Designing a nanobody against a Flavobacteriales DUF4286 protein

Target, a DUF4286 domain-containing protein from Flavobacteriales: MFIHNITTNVDESVVNDWLDWMHQTQIPAIMETGKFLSVKLCEVLVKEDLGGVTFAVQLTAETKEKLSSYLTDHSYKFKEAEMKLFNGKFGTFTTELKVISEYNH

Starting nanobody binder, numbered sequentially along its chain: QVQLAETGGGLVQPGGARTLSCAASESGPIPFAMGWYRQAPGKPRELVAEISIIGKTKYGDSLKGRFTISRDNAANTVNLQMNNLAPEDTALYYCNAKAFRAFRFEEYWGQGTQVTVSS

Predicted complex (target, then binder):
């Protein structure tokens, strides 16, 4: 399993709008690509003032091929959609992860 | 590890100006905040200026509007324009970067660049 992790710092003035848009529009559209099994939207718990509120969106793909296909064919339009609505009010960084193990109760 | 490369230090006359520059390495996480701290001999390190990835700025209380921080996100570079420099601005100036590696908050420091204000 592979994770596309998107860390975004969002200006306080637009946090609620950004969250509403993520829930109603962006995440559903990303999932419609068929490249991911699940998503977690998390707030990153830091005490530092980084100029906004920091979130992590973890998109879990079954295979490296599905993750690579998303990055090549789809990711640019979601980046453009976010820029269209929130330009100047957010900054983002992505990290690709391979799941080595997972333990459940 | 993010590497921070500082330039622009040196000797300057009172009333003069100087620009410090700091570049973060391309091989690490993009810093969500970058800035400058300074430490004069026998004093604690203090914030000079900080700028977030979204362009929000924060300045140390003692600077009286003489310093301006700017950032080029594409180049991972932060610049500090210092104007009307005085002997009390003499210090070792450290670049600082705040970033995430996955979910870990990480803070990085440069080696420092000396600014000396003397007549």
């Amino acid at each position: 399993m592979f994770i596309h992790n998107i860390t975004t710092n969002v200006d306080e003035s637009v946090v609620n709008d950004w969250l509403d848009w993520m829930h109603q529009t962006q995440i559903p559209a990303i999932m419609e690509t068929g490249k991911f099994l699940s998503v977690k939207l998390c707030e990153v718990l830091v005490k530092e003032d980084l100029g906004g509120v920091t979130f992590a969106v973890q998109l879990t793909a079954e295979t490296k091929e599905k993750l690579s296909s998303y990055l090549t064919d789809h990711s640019y339009k979601f980046k453009e959609a976010e820029m269209k609505l929130f330009n100047g009010k957010f900054g983002t960084f992505t990290t690709e992860l391979k799941v080595i193990s997972e333990y459940n109760h | 590890q993010v590497q921070l490369a500082e330039t622009g230090g040196g000797l300057v006359q009172p009333g003069g100006a100087r620009t410090l520059s700091c570049a973060a390495s391309e091989s690490g996480p993009i810093p969500f905040a970058m800035g400058w701290y300074r430490q004069a001999p026998g004093k604690p390190r203090e914030l000079v200026a900080e700028i977030s990835i979204i362009g929000k700025t924060k300045y140390g209380d003692s600077l009286k509007g003489r310093f301006t921080i700017s950032r080029d996100n594409a180049a991972n570079t932060v610049n500090l324009q210092m104007n009307n420099l005085a002997p009390e601005d003499t210090a070792l100036y450290y670049c600082n970067a705040k970033a995430f590696r996955a979910f870990r908050f990480e803070e990085y420091w440069g080696q420092g660049t000396q600014v000396t204000v003397s007549s």

All structures and outcomes described here are model predictions, and none comes from an experiment.

Step 1. Q: What do I53L in the binder's CDR2 loop and F103Y in CDR3 do? A: The modelled interaction gets weaker. In the starting design, Ile53 rests on target Gly91, and Phe103 lies against target strand residues Asn5, Ala56 and Gln58. The variant has no reliable placement, so its contacts cannot explain the loss.

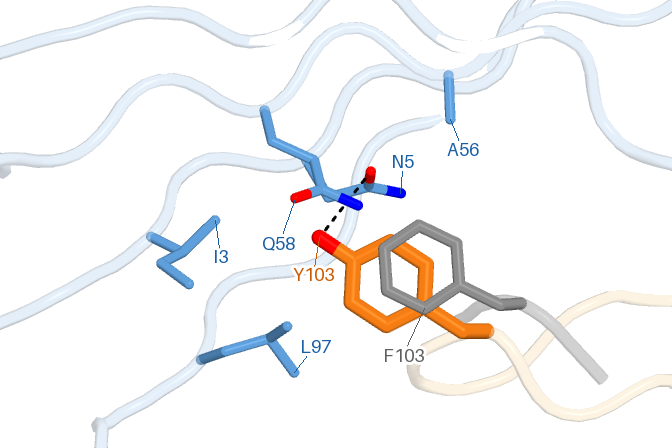
F103Y near target Asn5, Ala56 and Gln58, with the old side chain in gray, the new one in orange and target residues in blue. Here and below, any dashes link polar atoms that lie close in one sampled model; the text follows the consensus of the predictions, so the two can differ.

Step 2. Q: How does the binder fare with F32Y and A33Y in CDR1? A: The pair is predicted to be harmful. Phe32 sits among target Thr7, Asn9, Leu50, Thr92 and Phe93, while Ala33 just grazes Leu50. Two tyrosines may crowd this area, though their positions are uncertain.

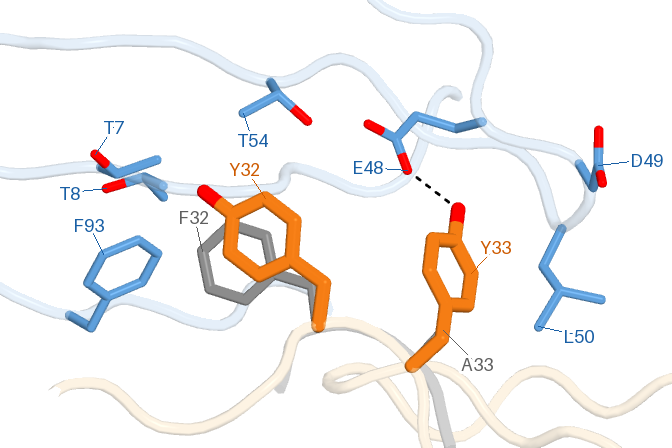
F32Y and A33Y beside target Thr7, Leu50 and Phe93.

Step 3. Q: What about I30M in CDR1 with F105W in CDR3? A: They are predicted to destabilize the complex. Ile30 touches target Phe93, and Phe105 covers target Val46 and Glu48. Both replacements remain hydrophobic, so shape may matter, but there is no dependable structure to confirm it.

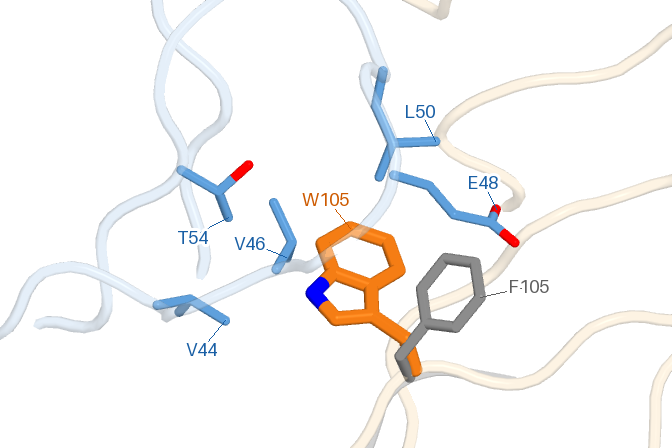
F105W near target Val44, Val46 and Glu48.

Step 4. Q: What follows from I54F in CDR2 and A102G in CDR3? A: The modelled interaction gets stronger, and this becomes the best design so far. Ile54 meets target Asp11 and Phe90; Phe54 keeps both and adds Asn9, Val10, Gly51 and Lys89, suggesting that a broad ring fills this site better. Gly102, like the alanine, only brushes the target. Elsewhere, binder Lys58 gains a salt bridge to target Asp49, and binder Ile30 leaves target Phe93. Neither replacement is tested alone.

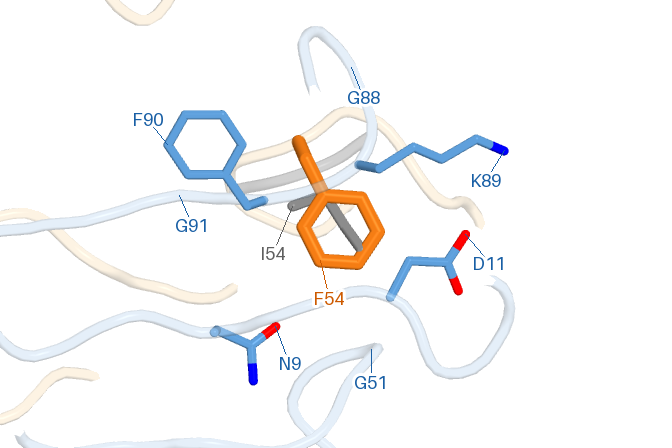
I54F among target Asn9, Asp11, Gly51, Lys89 and Phe90.

Step 5. Q: How do I53V and K56V, both in CDR2, turn out? A: They are predicted to be very harmful. Ile53 leans on target Gly91, while Lys56 forms a salt bridge with target Asp11 and a hydrogen bond to the Gly51 backbone. A valine side chain can make neither polar link, a plausible cost, although the variant cannot be placed with confidence.

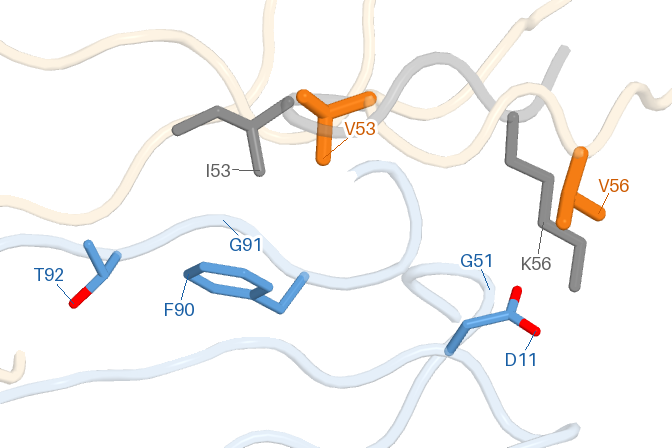
K56V and I53V with target Asp11, Gly51 and Gly91.

Step 6. Q: What happens with I30L in CDR1 and F103T in CDR3? A: The modelled interaction gets much stronger, and both are carried forward. Leu30 reaches target Gly91, whereas Ile30 has no lasting partner. Thr103 touches target Val44, giving up the phenylalanine's contacts with Asn5, Gln58 and Leu97. Binder Gly102 gains a backbone hydrogen bond to target Thr7, perhaps because a smaller neighbour lets the loop settle against the strand. The pair comes out ahead even though binder Phe32 loses target Thr92 and Phe93, and binder Ile53 loses target Gly91.

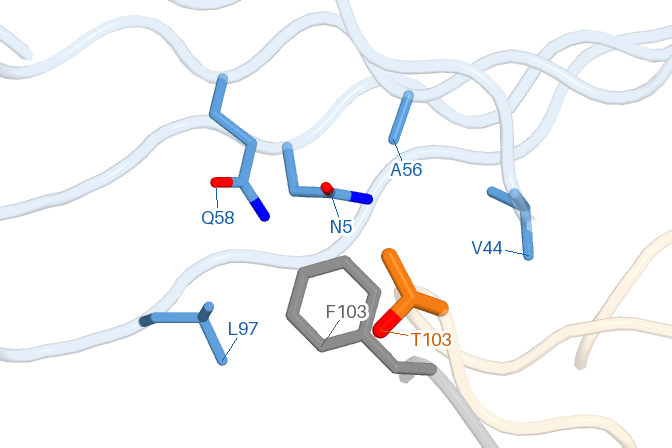
F103T near target Asn5, Val44, Gln58 and Leu97.

Step 7. Q: What is the effect of R101Q and G102R in CDR3? A: The prediction is a greatly destabilized complex. Arg101 only skims target Phe93 and Thr95, but the Gly102 backbone hydrogen-bonds to target Thr7 and Thr95. Arginine may not fit so close to the strands, though the new arrangement is unresolved.

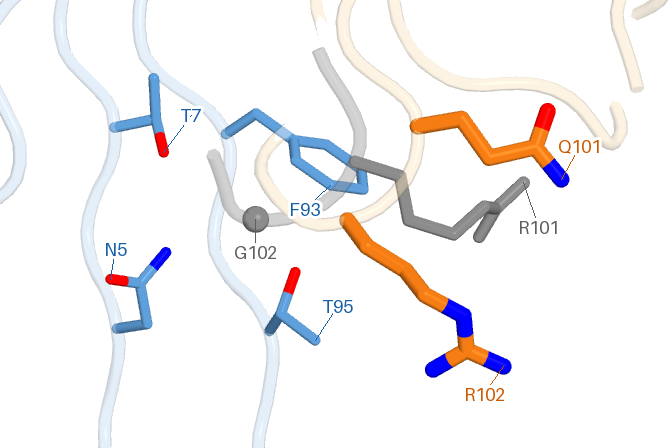
G102R and R101Q beside target Thr7, Phe93 and Thr95.

Step 8. Q: Where do G28N in CDR1 and K56R in CDR2 lead? A: The modelled interaction gets much weaker. Asn28 loses the glycine's faint contact with target Phe93. Lys56, now paired with target Asp49, gives way to an arginine that forms salt bridges with target Asp11 and Glu12. Binder Glu50 gains target Leu50, but binder Leu30 and Phe32 leave target Gly91, and Phe32 also leaves target Thr7. The lost CDR1 packing may outweigh the new charge pairs.

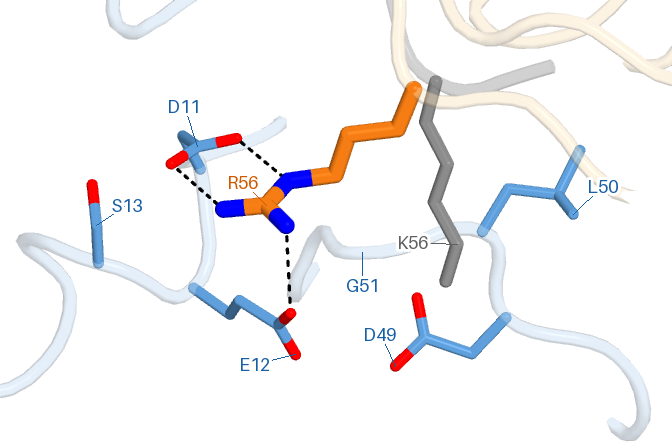
K56R with target Asp11, Glu12 and Asp49.

Step 9. Q: How about S52N in CDR2 with K98R in CDR3? A: This combination is predicted to be very harmful. Ser52 lightly touches target Leu50 and Gly51, and Lys98 lies along that same leucine. Arginine keeps the charge but has a wider tip; without a trustworthy pose, the cause stays open.

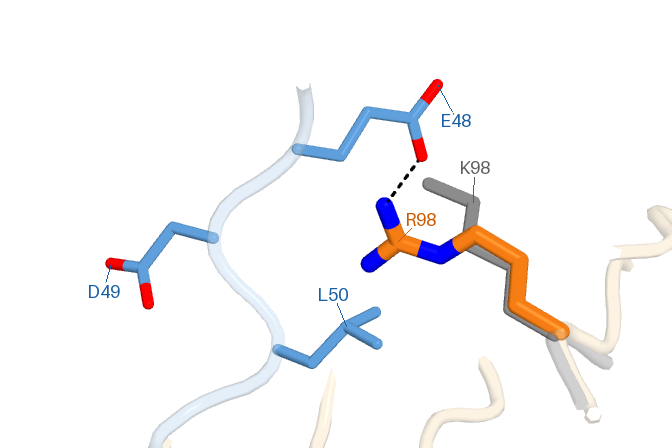
K98R near target Glu48, Asp49 and Leu50.

Step 10. Q: What do P31N in CDR1 and K56R in CDR2 bring? A: They are predicted to destabilize the complex severely. Pro31 has no regular target partner, and Lys56 pairs with target Asp49. The variant's contacts are uncertain. Arg56 is shared with step 8, which casts suspicion on it, but removing proline could also loosen CDR1.

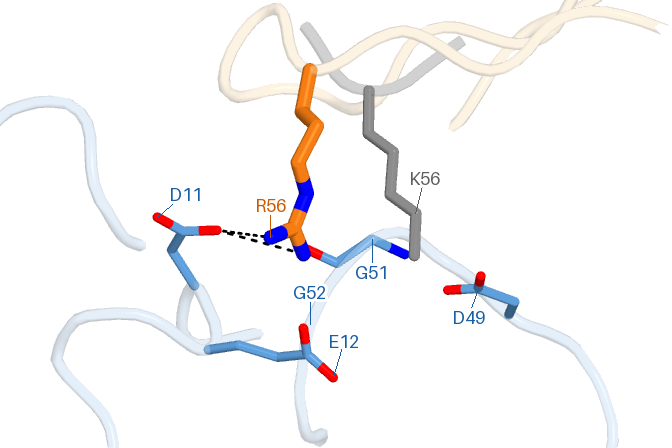
K56R beside target Asp11, Glu12, Asp49 and Gly51.

Step 11. Q: What if CDR1 takes G28N and P29V? A: The modelled interaction gets weaker. Pro29 rests against target Phe93 and Gly28 grazes it, while neither new residue holds a contact. Binder Phe32 and Phe100 pick up that ring, but binder Gly102 loses its hydrogen bond to target Thr95. Proline may supply both packing and a useful loop shape.

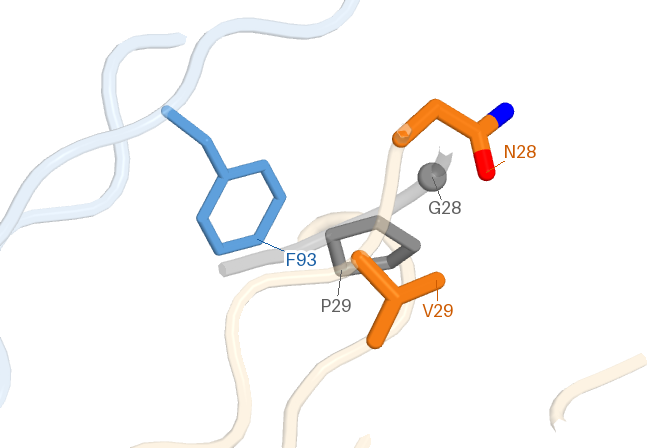
P29V and G28N with target Phe93.

Step 12. Q: How do F32I in CDR1 and S52F in CDR2 fare? A: Together they are predicted to be highly harmful. Phe32 spans target Thr7, Asn9, Leu50 and Gly91, and Ser52 sits at the edge of target Leu50 and Gly51. Isoleucine may cover too little, or the new ring may need too much room; no reliable pose settles the matter.

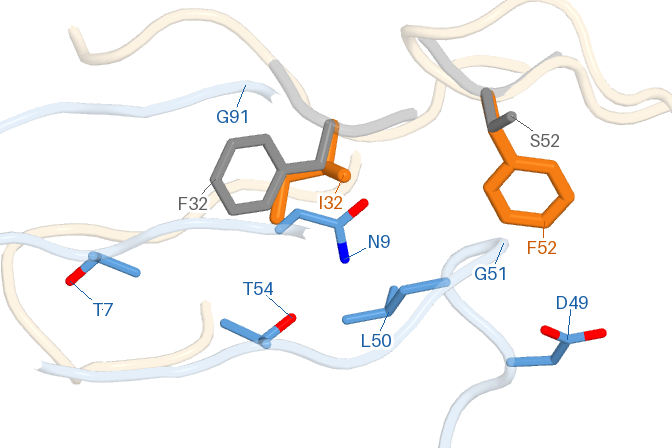
F32I and S52F among target Thr7, Asn9, Leu50 and Gly51.

Step 13. Q: What results from P29F in CDR1 and S52I in CDR2? A: The modelled interaction becomes far weaker. The binder gives up the proline that meets target Phe93 and puts a branched hydrophobe where serine borders target Leu50 and Gly51. Either could be costly, and the new contacts are unknown.

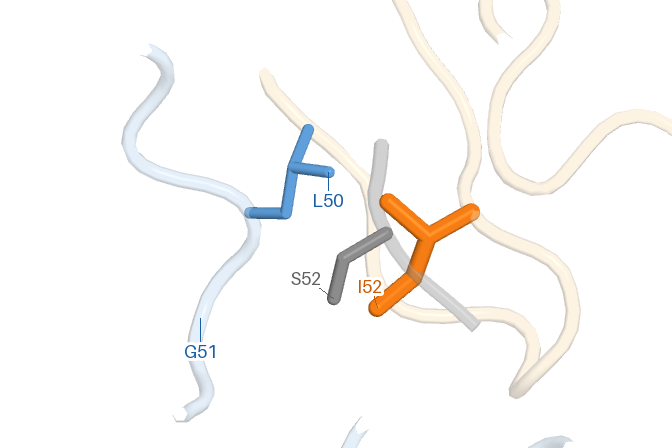
S52I next to target Leu50 and Gly51.

Step 14. Q: What do E50R and S52Y do in CDR2? A: They are predicted to destabilize the complex greatly. The old residues hardly touch the target, whereas Arg50 forms a salt bridge with target Asp49, and Tyr52 hydrogen-bonds to it while covering target Leu50 and Gly51. Further contacts appear elsewhere, but binder Phe54 loses target Asn9 and Val10, and binder Leu30 loses target Gly91. Attractive local contacts may come at the price of a poorer overall fit.

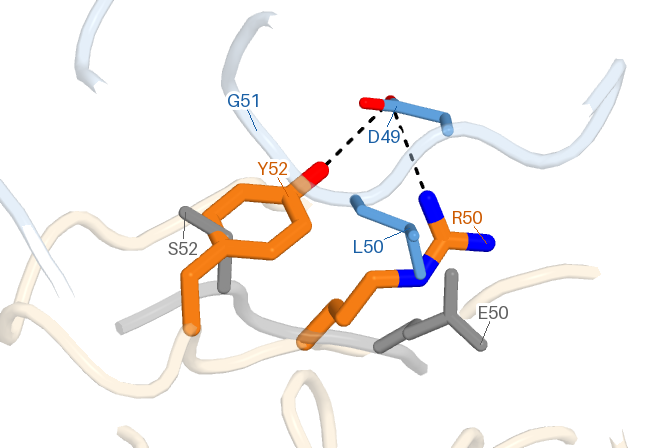
S52Y and E50R with target Asp49, Leu50 and Gly51.

Step 15. Q: What happens when CDR3 takes K98F and G102S? A: The modelled interaction gets much weaker. Lys98 lies on target Leu50, in an acidic loop that probably suits a positive charge. Even serine might disturb the backbone bonds from binder Gly102 to target Thr7 and Thr95. Both ideas are tentative, since the variant finds no clear placement.

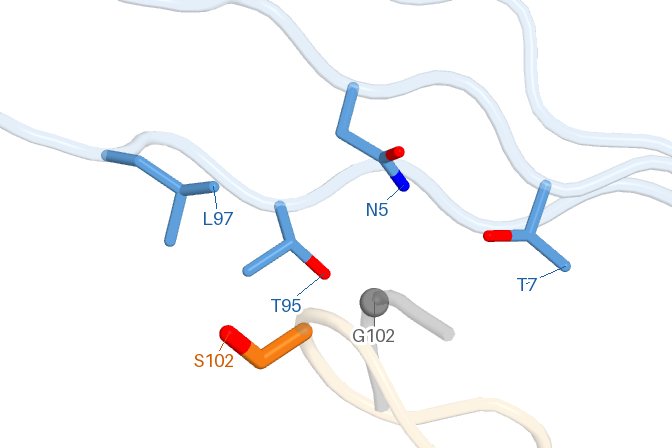
G102S, laid onto the earlier design's pose, near target Thr7 and Thr95.

Step 16. Q: How do F54Y in CDR2 and F100Y in CDR3 turn out? A: The two added hydroxyls are predicted to be very harmful. Phe54 occupies the site around target Asn9 and Phe90, and Phe100 covers target Thr7, Val44, Val46, Leu50 and Thr54. Burying a hydroxyl without a partner is a possible penalty, but the model offers no firm geometry.

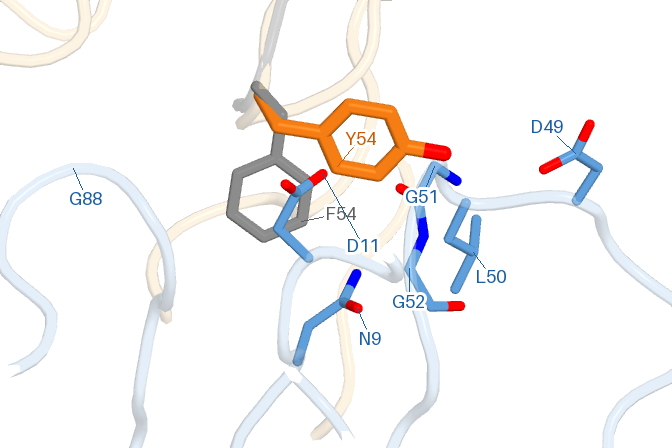
F54Y, laid onto the earlier design's pose, near target Asn9, Asp11 and Gly51.

Step 17. Q: What about T103Y and F105R in CDR3? A: A much weaker interaction is predicted. Thr103 touches target Val44, and Phe105 rests on target Glu48. Arginine could in principle pair with that glutamate, but no dependable pose emerges. As in step 1, tyrosine at 103 accompanies a loss, possibly because of its bulk.

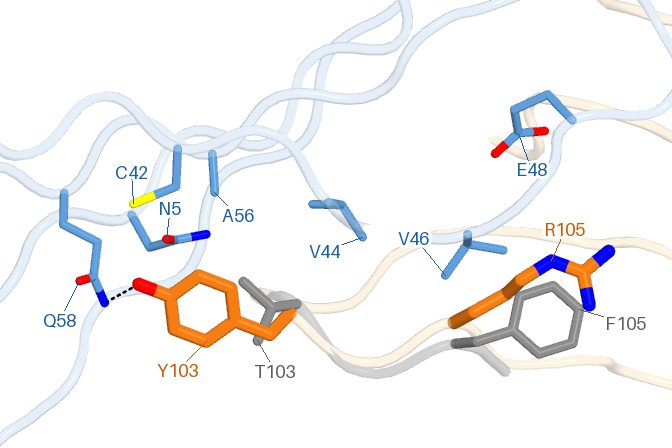
T103Y and F105R near target Val44, Val46 and Glu48.

Step 18. Q: What follows from P29I in CDR1 and F54H in CDR2? A: The pair is predicted to destabilize the complex. Ile29 lacks the proline's contact with target Phe93. His54 hydrogen-bonds to target Asn9, Asp11 and the Gly51 backbone, but loses the phenylalanine's packing against Asn9 and Val10. Nearby contacts reshuffle, and binder Gly102 loses its bond to target Thr7. The new hydrogen bonds apparently do not repay these losses.

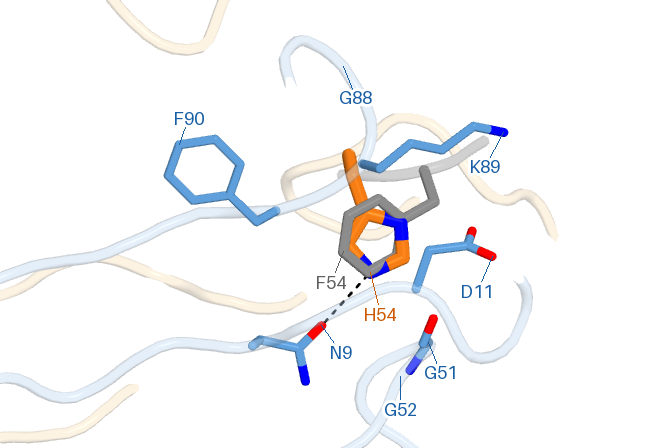
F54H among target Asn9, Asp11, Gly51 and Phe90.

Step 19. Q: What is the effect of S52N and I53R in CDR2? A: They are predicted to stabilize the complex, and both are kept. Ser52 and Ile53 make only glancing contacts. Asn52 hydrogen-bonds to the backbone of target Leu50, while Arg53 hydrogen-bonds to target Asn9 and lies against it and Gly91. Binder Lys58 also bonds to the target Asp49 backbone, although CDR1 gives up packing on target Thr7 and Gly91. Polar side chains seem to suit these partners, which suggests that the trouble in step 9 comes from K98R or from that particular pairing.

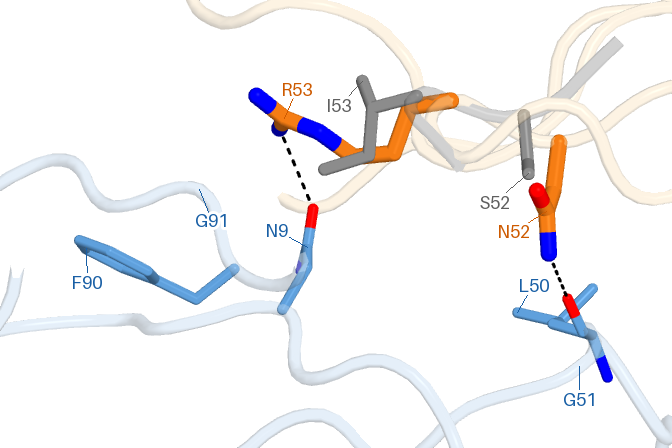
I53R and S52N with target Asn9, Leu50 and Gly91.

The best design overall comes from step 19 and carries I30L, S52N, I53R, I54F, A102G and F103T. Its modelled interaction is much stronger than that of the starting nanobody, and its interface is predicted with confidence.

Final sequence: QVQLAETGGGLVQPGGARTLSCAASESGPLPFAMGWYRQAPGKPRELVAEINRFGKTKYGDSLKGRFTISRDNAANTVNLQMNNLAPEDTALYYCNAKAFRGTRFEEYWGQGTQVTVSS

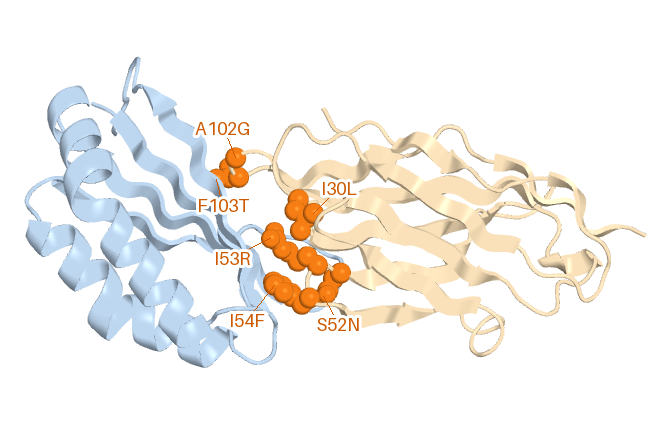
The whole final complex, with the target in pale blue, the binder in pale orange and side chains that differ from the start as orange spheres.

What this target wants has to be inferred from paired replacements. The predictions favor phenylalanines as the core of the binder's interface: Phe32 on target Asn9, Leu50 and Gly52; Phe54 between target Asn9 to Asp11 and Lys89 to Phe90; Phe100 on the hydrophobic patch around target Val44, Val46 and Leu50; and Phe105 on target Val46. They also favor proline at binder position 29 against target Phe93, and glycine at 102 with a small neighbour at 103, where the backbone bonds to target Thr7.

Around this core, the predictions favor polar side chains. Binder Asn52 and Lys58 bond to the target's loop backbone, Arg53 bonds to target Asn9, and binder Lys56 and Lys98 pair with target Glu12 and Glu48, respectively. Binder Glu107 remains close to the like-charged target Glu48, a possible repulsion that no step tests. The predictions disfavor designs that swap the core phenylalanines for tyrosine, put a bulky hydrophobic or aromatic group at 52, enlarge 102 or 103, or replace Pro29, Lys56 or Lys98. Extra salt bridges and hydrogen bonds do not by themselves ensure a stronger modelled interaction.